# Fitting a nanobody to a DUF2958 protein

An exposed strand edge and glycine-containing loops pose a particular chemical problem: much of what they offer is backbone, whose hydrogen bonds demand precise geometry, while the nonpolar side chains nearby need covering. The site considered here, on a DUF2958 domain-containing protein from Burkholderiales, presents both demands. All structures and binding effects below come from computational prediction, not measurement.

Target sequence: MRLSMLRTIEAVRPFIPKMQMLTMAAGLRGEERAFFRQAFRDLEATIAAMPVTYEQSELGDQAVVHLHYFMGGADWWITEKDKDGGTPQAFGLVDMGHGPELGYISIDELVSVRGMNVDLHWKPITLAELKAKRYAHKPTPQPERQRYSVEMVLEPELIAATKPANGVYH

Starting nanobody: EVQLVESGGGLVQPGGSLRLSCTASGMTSDNFNMGWYRQAPGNQRELAATIVNGYLAVYADSVKGRFTISRDKNTVYLQMNSLKPEDTAVYYCHLLLIASLTDTENYWGQGTQVTVSS

Predicted complex (target, then binder):
């Protein structure tokens, strides 16, 4: 593997879901290696050029969505990476199926989730364009700057064997 | 036809607890997400918590640590602890039916009022 590709991989690693990174890295050794080399380079260019939190705050719906994460009908669209270019508090839209909610998103939480995908075919578009494509006829929400968190859950093992139990984790 | 039956709302004092439940029936497949949205007077309906693919909980941070979502087959529960006046809202059970990669449908319960007041 070329040294420049190793630098590219390290630069993008914080933004790629852990399991997907393994698949993409393996893809560099197969018949699809040209695609995965380009995917890594495209992600590097996107992440490097991507604004940090608050750099798009005055653009409203003209803010650009640079990254898209998805899983199981859920979508996270990222307009800004964290301050200093990190991942703990990015910004964008979250939609669990009903409609988009604007807020803070932890990319480092997303990338730790099994089954999470970063969209390797994403082409940057504005929030206005995204909303027109996906949410015609839905009202634009008033911005609330709320953080959204993810965690994997264990199913309560005793619920099926007992009376309805409280849904307390563990 | 998909139907969602909610229960568990009510009036509680700050610091109190409630447990919401919602049972779904009539789905054409086993591929669906279930969760809870809430709407306070004068606000848009917003996510409180949902379970994606049966194992990923997504929380609004305003409820994380106080609310716990869980699911048993077709029933989703929201355990709400340390309730605050800001949690006062109508809570709607939500089901996202995923028929294919590009074909999803939303279904809603009737809503249950949660009021947190001294």
């Amino acid at each position: 593997m070329r040294l420049s590709m190793l630098r590219t991989i390290e630069a993008v690693r914080p933004f790629i879901p852990k399991m997907q990174m393994l698949t993409m890295a393996a893809g560099l050794r197969g018949e699809e290696r040209a695609f995965f080399r380009q995917a890594f380079r495209d992600l590097e260019a996107t992440i490097a050029a991507m604004p940090v939190t608050y750099e798009q705050s005055e653009l409203g719906d003209q803010a650009v969505v640079h990254l898209h994460y998805f899983m199981g009908g859920a979508d996270w669209w990222i307009t800004e990476k964290d301050k200093d270019g990190g991942t703990p508090q990015a910004f964008g839209l979250v939609d669990m199926g009903h409609g988009p909610e604007l807020g803070y998103i932890s990319i480092d939480e997303l990338v730790s989730v099994r089954g999470m995908n970063v969209d390797l075919h994403w082409k940057p578009i504005t929030l206005a364009e995204l909303k027109a494509k996906r949410y015609a006829h839905k009202p634009t929400p008033q911005p609330e700057r709320q953080r959204y968190s993810v965690e994997m859950v264990l199913e309560p093992e005793l619920i099926a064997a007992t009376k309805p139990a409280n849904g307390v984790y563990h | 036809e998909v139907q969602l039956v909610e229960s568990g709302g009510g009036l509680v004092q700050p610091g109190g607890s409630l447990r919401l439940s919602c049972t779904a029936s009539g789905m054409t497949s086993d591929n669906f997400n279930m969760g809870w949205y809430r709407q306070a007077p004068g606000n848009q309906r917003e996510l409180a918590a949902t379970i994606v693919n049966g194992y990923l909980a997504v929380y609004a941070d305003s409820v994380k640590g106080r609310f716990t979502i869980s699911r048993d087959k077709n029933t989703v529960y929201l355990q709400m602890n340390s309730l605050k006046p800001e949690d006062t809202a109508v809570y709607y059970c939500h089901l996202l039916l995923i028929a294919s990669l590009t074909d999803t449908e939303n279904y809603w319960g009737q809503g249950t009022q949660v009021t947190v007041s001294s």

Residues are numbered sequentially along each chain, without an antibody numbering scheme. Initially, binder A57 and Y59 in CDR2 and framework D61 pair with the backbone of target E151, S149 and R147, while CDR1 and CDR3 meet the glycine loops. Each candidate is built from and compared with the reference, the best design so far.

## 1. F32Y

With F32Y in CDR1, the modelled interface improves. Neither ring makes a lasting contact with the target, so contacts do not explain the benefit of the added hydroxyl. The candidate becomes the reference.

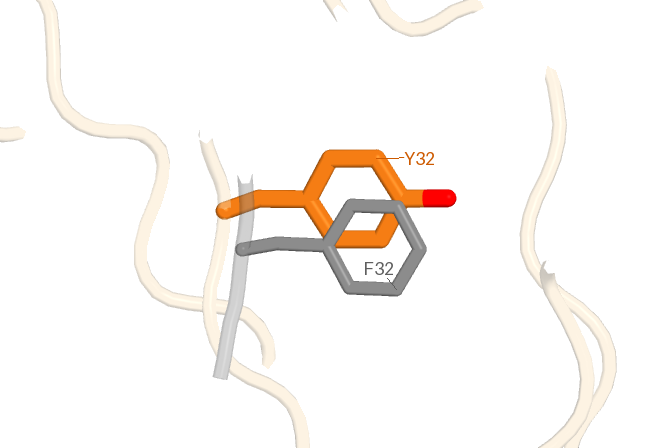
F32Y, with the old side chain gray and the new one orange; target residues, blue in the close-ups, are too distant to appear here. These views use one predicted model apiece and draw its polar contacts as dashes; some don't hold up in repeat predictions, and the text doesn't count them.

## 2. N31R

The CDR1 change N31R is predicted to weaken binding and is dropped. Neither asparagine nor arginine consistently touches the target, leaving the cause unclear.

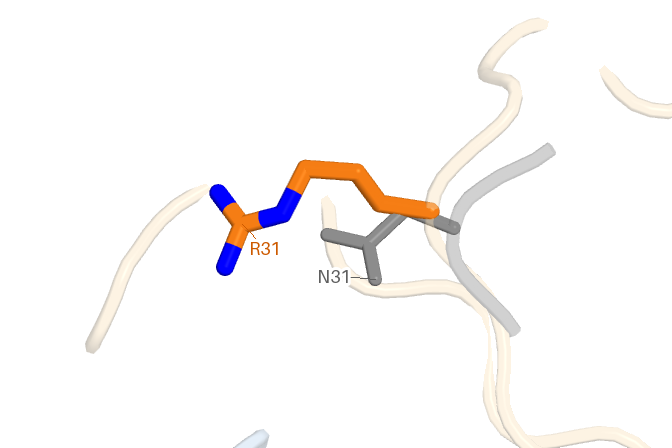
N31R, with no target residue near enough to draw.

## 3. L96Y and D103N

Combining L96Y and D103N in CDR3 ranks far lower, and the reference stands. Binder L96 rests against target G73 and G97, whereas binder D103 has no regular partner. The candidate cannot be placed reliably on the target. A tyrosine may be too bulky so close to the target backbone, but the changes are not tested separately.

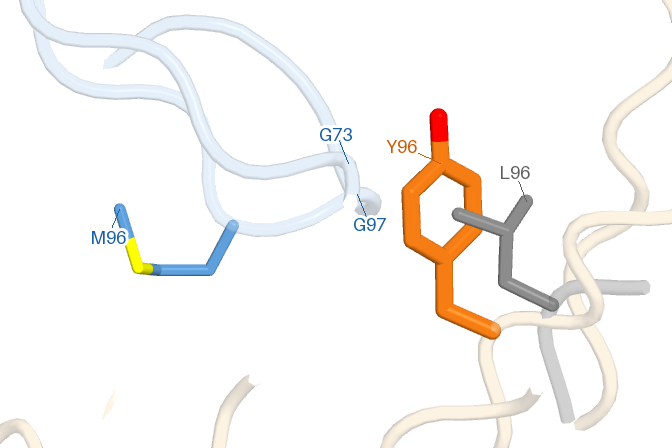
L96Y beside target G73, M96 and G97.

## 4. I98R and T102G

Predicted binding is much stronger with I98R and T102G in CDR3, and both are carried forward. Binder I98 merely lies against target G72. Arginine instead packs against target F70, hydrogen-bonds to the backbone of G72 and A74, and forms a salt bridge with D75, although it also approaches the like-charged target R134. Binder G102 gains a backbone hydrogen bond to R134, where threonine had no stable contact.

The nanobody shifts, and its N33 exchanges the backbone of target G72 for that of G73 and M96. Arginine's ability to serve both carbonyls and a carboxylate plausibly contributes, though this pair alone cannot apportion the credit.

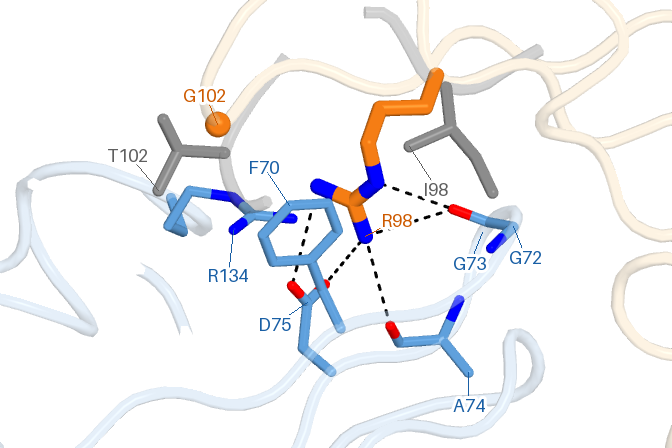
I98R and T102G with target F70, G72, G73, A74, D75 and R134, the old binder superimposed on the new pose.

## 5. R98Y

R98Y is predicted to be strongly deleterious and is not kept. Tyrosine lies against target G72 and G73, but lacks the arginine's salt bridge and backbone hydrogen bonds. The pose moves, and binder N33 loses its new contacts. This isolated change suggests that packing cannot replace the arginine's polar network.

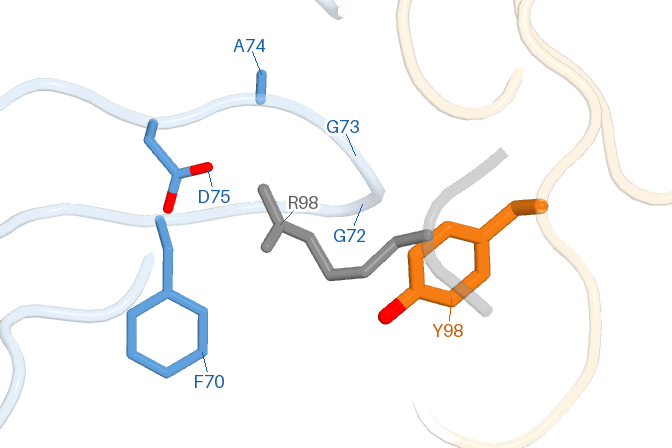
R98Y among target F70, G72, G73, A74 and D75.

## 6. L56Y and R98S

The candidate carrying L56Y in CDR2 and R98S in CDR3 ranks far lower and is discarded. In the reference, binder L56 nestles among target M71, V113, V150 and M152. Tyrosine might crowd this nonpolar patch, and serine is probably too short to replace arginine, but no dependable pose emerges to support either explanation.

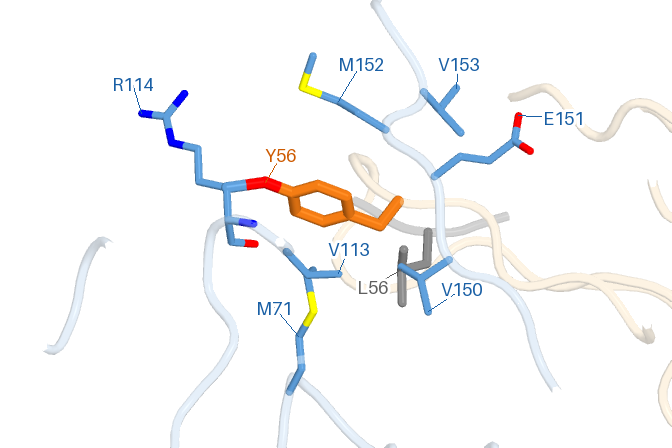
L56Y with target M71, V113, R114, V150, E151, M152 and V153.

## 7. L96Y and T104Q

When L96Y accompanies T104Q in CDR3, the modelled interface deteriorates sharply, so neither is retained. Binder T104 only grazes target G73 and R134, and the candidate's placement is uncertain. A second loss involving L96Y raises suspicion that the ring fits poorly against the target glycines, without isolating it.

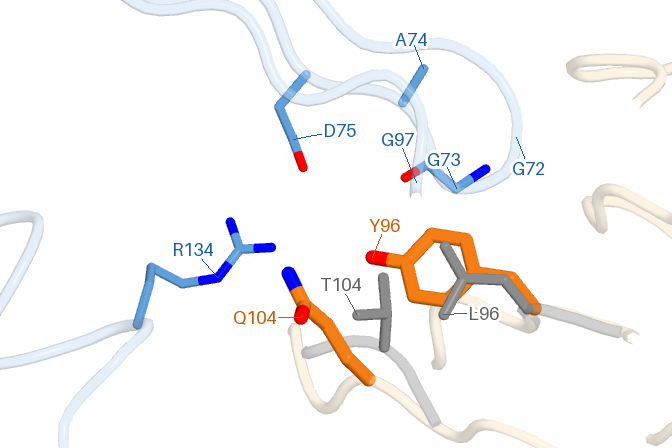
L96Y and T104Q overlaid on the reference pose, with target G72, G73, A74, D75, G97 and R134.

## 8. N31R

On the current reference, N31R makes predicted binding much weaker and is again rejected. Binder N31 now brushes target G72, while the arginine variant has no convincing binding mode. So light a contact hardly explains the loss, though a long, charged side chain may be difficult to accommodate here.

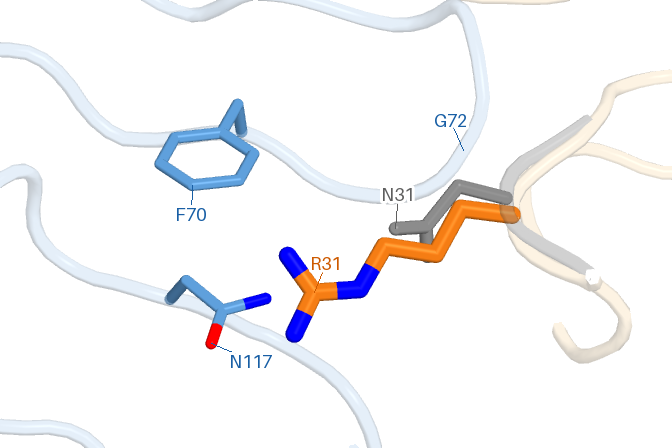
N31R overlaid on the reference pose, near target F70, G72 and N117.

## 9. Y59K and R98T

Together, Y59K in CDR2 and R98T are predicted to weaken binding greatly, leaving the reference unchanged. Binder K59 preserves the backbone pairing with target S149 and replaces packing against E151 with a salt bridge. Binder T98, however, holds none of arginine's contacts, and the pose shifts. The new salt bridge apparently cannot offset what the pair gives up.

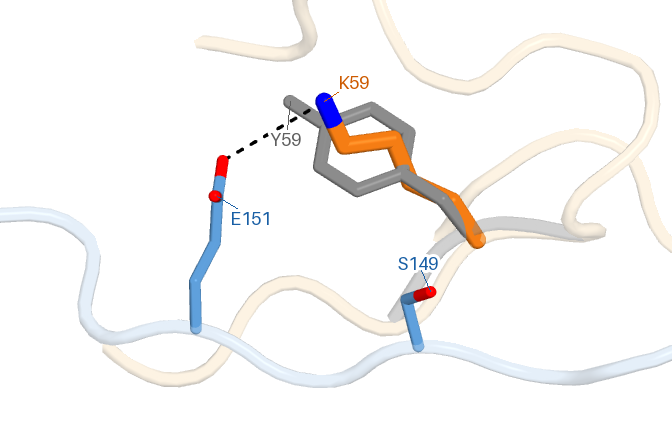
Y59K with target S149 and E151, the old binder superimposed on the new pose.

## 10. N31T and R98K

N31T with R98K ranks far lower and is set aside. The complex is too uncertain for new contacts to be read. Lysine keeps the positive charge but lacks the flat, branched group with which arginine can bridge target D75 and the loop backbone. That may matter, although N31T could also contribute.

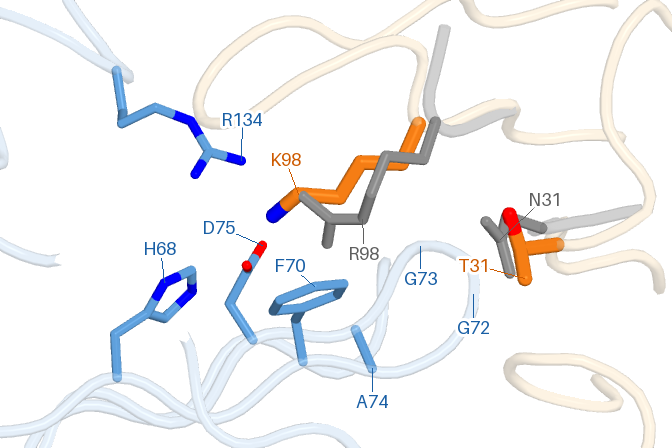
R98K and N31T overlaid on the reference pose, with target H68, F70, G72, G73, A74, D75 and R134.

## 11. L96Y and R98H

Pairing L96Y with R98H is predicted to be highly deleterious, and the reference holds. Both original residues contact the target loop around G73, and their replacements yield no trustworthy pose. Histidine, shorter than arginine and usually neutral, seems a poor partner for target D75, but its effect is entangled with the tyrosine's.

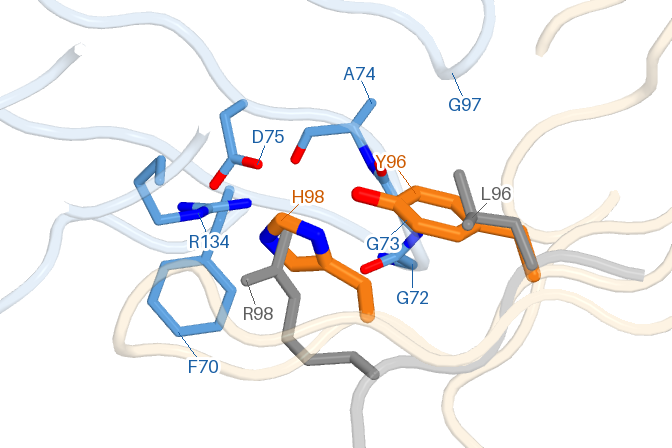
R98H and L96Y overlaid on the reference pose, with target F70, G72, G73, A74, D75, G97 and R134.

## 12. N33V and R98K

Predicted binding is far weaker with N33V in CDR1 and R98K, so both are dropped. Binder N33 hydrogen-bonds to the backbone of target G73 and M96, which a valine side chain cannot do. The candidate has no well-defined placement, and either change could be responsible.

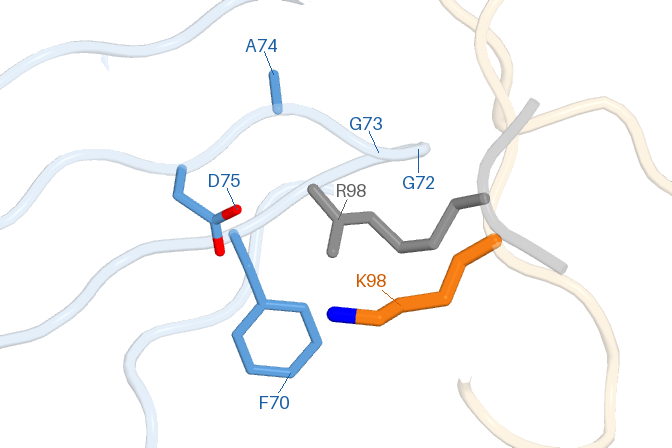
R98K beside target F70, G72, G73, A74 and D75.

## 13. N53Y and G102E

N53Y in CDR2 and G102E in CDR3 are together predicted to strengthen binding, and this candidate becomes the reference. Binder Y53 retains asparagine's contacts with target M71 and G72 and extends to G115 and A160. Binder E102 only skims target R134, giving up glycine's backbone hydrogen bond. Elsewhere, binder L101 gains packing against target D119, and binder S62 loses its hydrogen bond to target Q146. The ring's broader coverage may outweigh these losses, but neither change is tested alone.

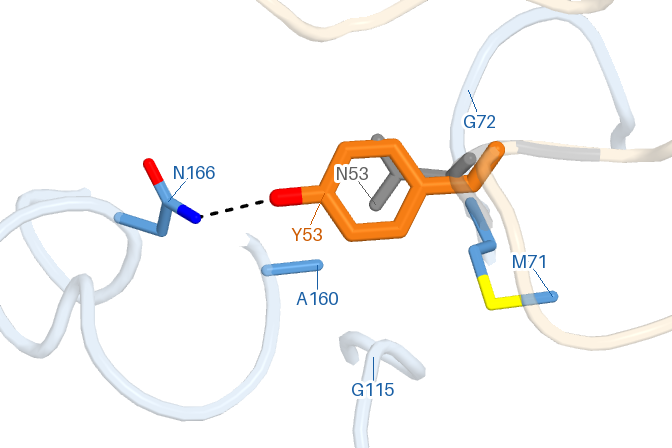
N53Y with target M71, G72, G115, A160 and N166.

## 14. R98L

With R98L, the modelled interface deteriorates severely, and arginine stays. Leucine touches only target G72, forfeiting the contacts with F70, A74 and D75. As the nanobody moves, its N33 returns to the backbone of target G72. As with tyrosine, bulk seems no substitute for arginine's charge and hydrogen bonding.

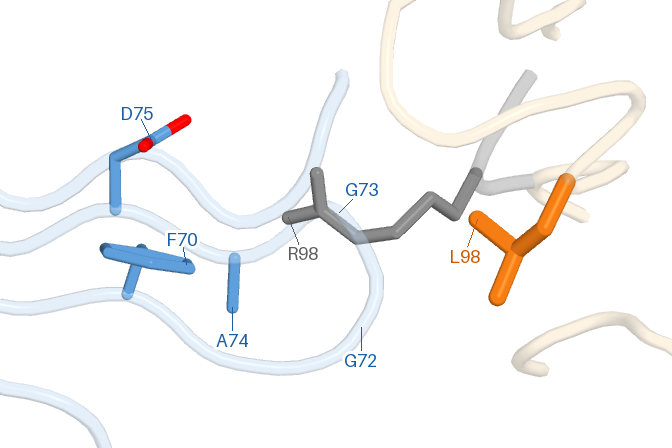
R98L among target F70, G72, G73, A74 and D75.

## 15. L56P

The CDR2 change L56P ranks lower and is not adopted. Binder L56 fits among target M71, W76, M96, V113, V150 and M152, whereas proline makes only glancing contact with M96 and E109. The pose shifts, and binder Y53 parts from target M71 and G72. Lost nonpolar packing is a likely cause, perhaps compounded by proline's constrained backbone.

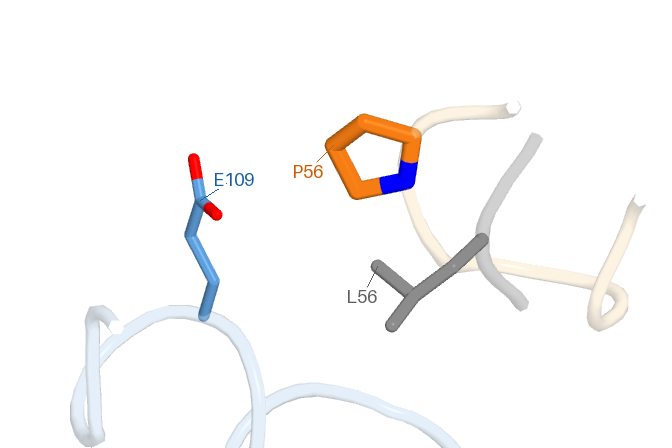
L56P with target E109, the old binder superimposed on the new pose.

## The resulting design

Candidate 13 is the best overall and ranks far higher than the start, with a confidently predicted interface. Its net changes are F32Y, N53Y, I98R and T102E.

Final sequence: EVQLVESGGGLVQPGGSLRLSCTASGMTSDNYNMGWYRQAPGNQRELAATIVYGYLAVYADSVKGRFTISRDKNTVYLQMNSLKPEDTAVYYCHLLLRASLEDTENYWGQGTQVTVSS

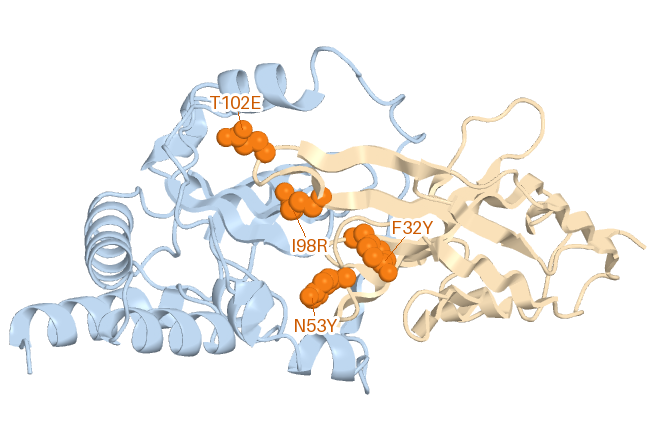
The final complex, with the target pale blue, the binder pale orange and side chains that differ from the start as orange spheres.

The predictions most clearly favor arginine at binder position 98, where it links target F70, D75 and the loop backbone between them. They also favor leucine at binder 56 in the nonpolar patch, beside the backbone pairing made by binder A57, Y59 and D61. Tyrosine is favored at binder 32 for unexplained reasons, and at 53 in combination with E102. Binder N33 and L96 supply an amide and a moderate-sized aliphatic group against the glycine loops, though the case for keeping them rests on paired changes.

The predictions disfavor arginine at binder 31, proline at 56, and tyrosine or leucine at 98. Every combination containing L96Y or another replacement for R98, even lysine, also ranks far lower.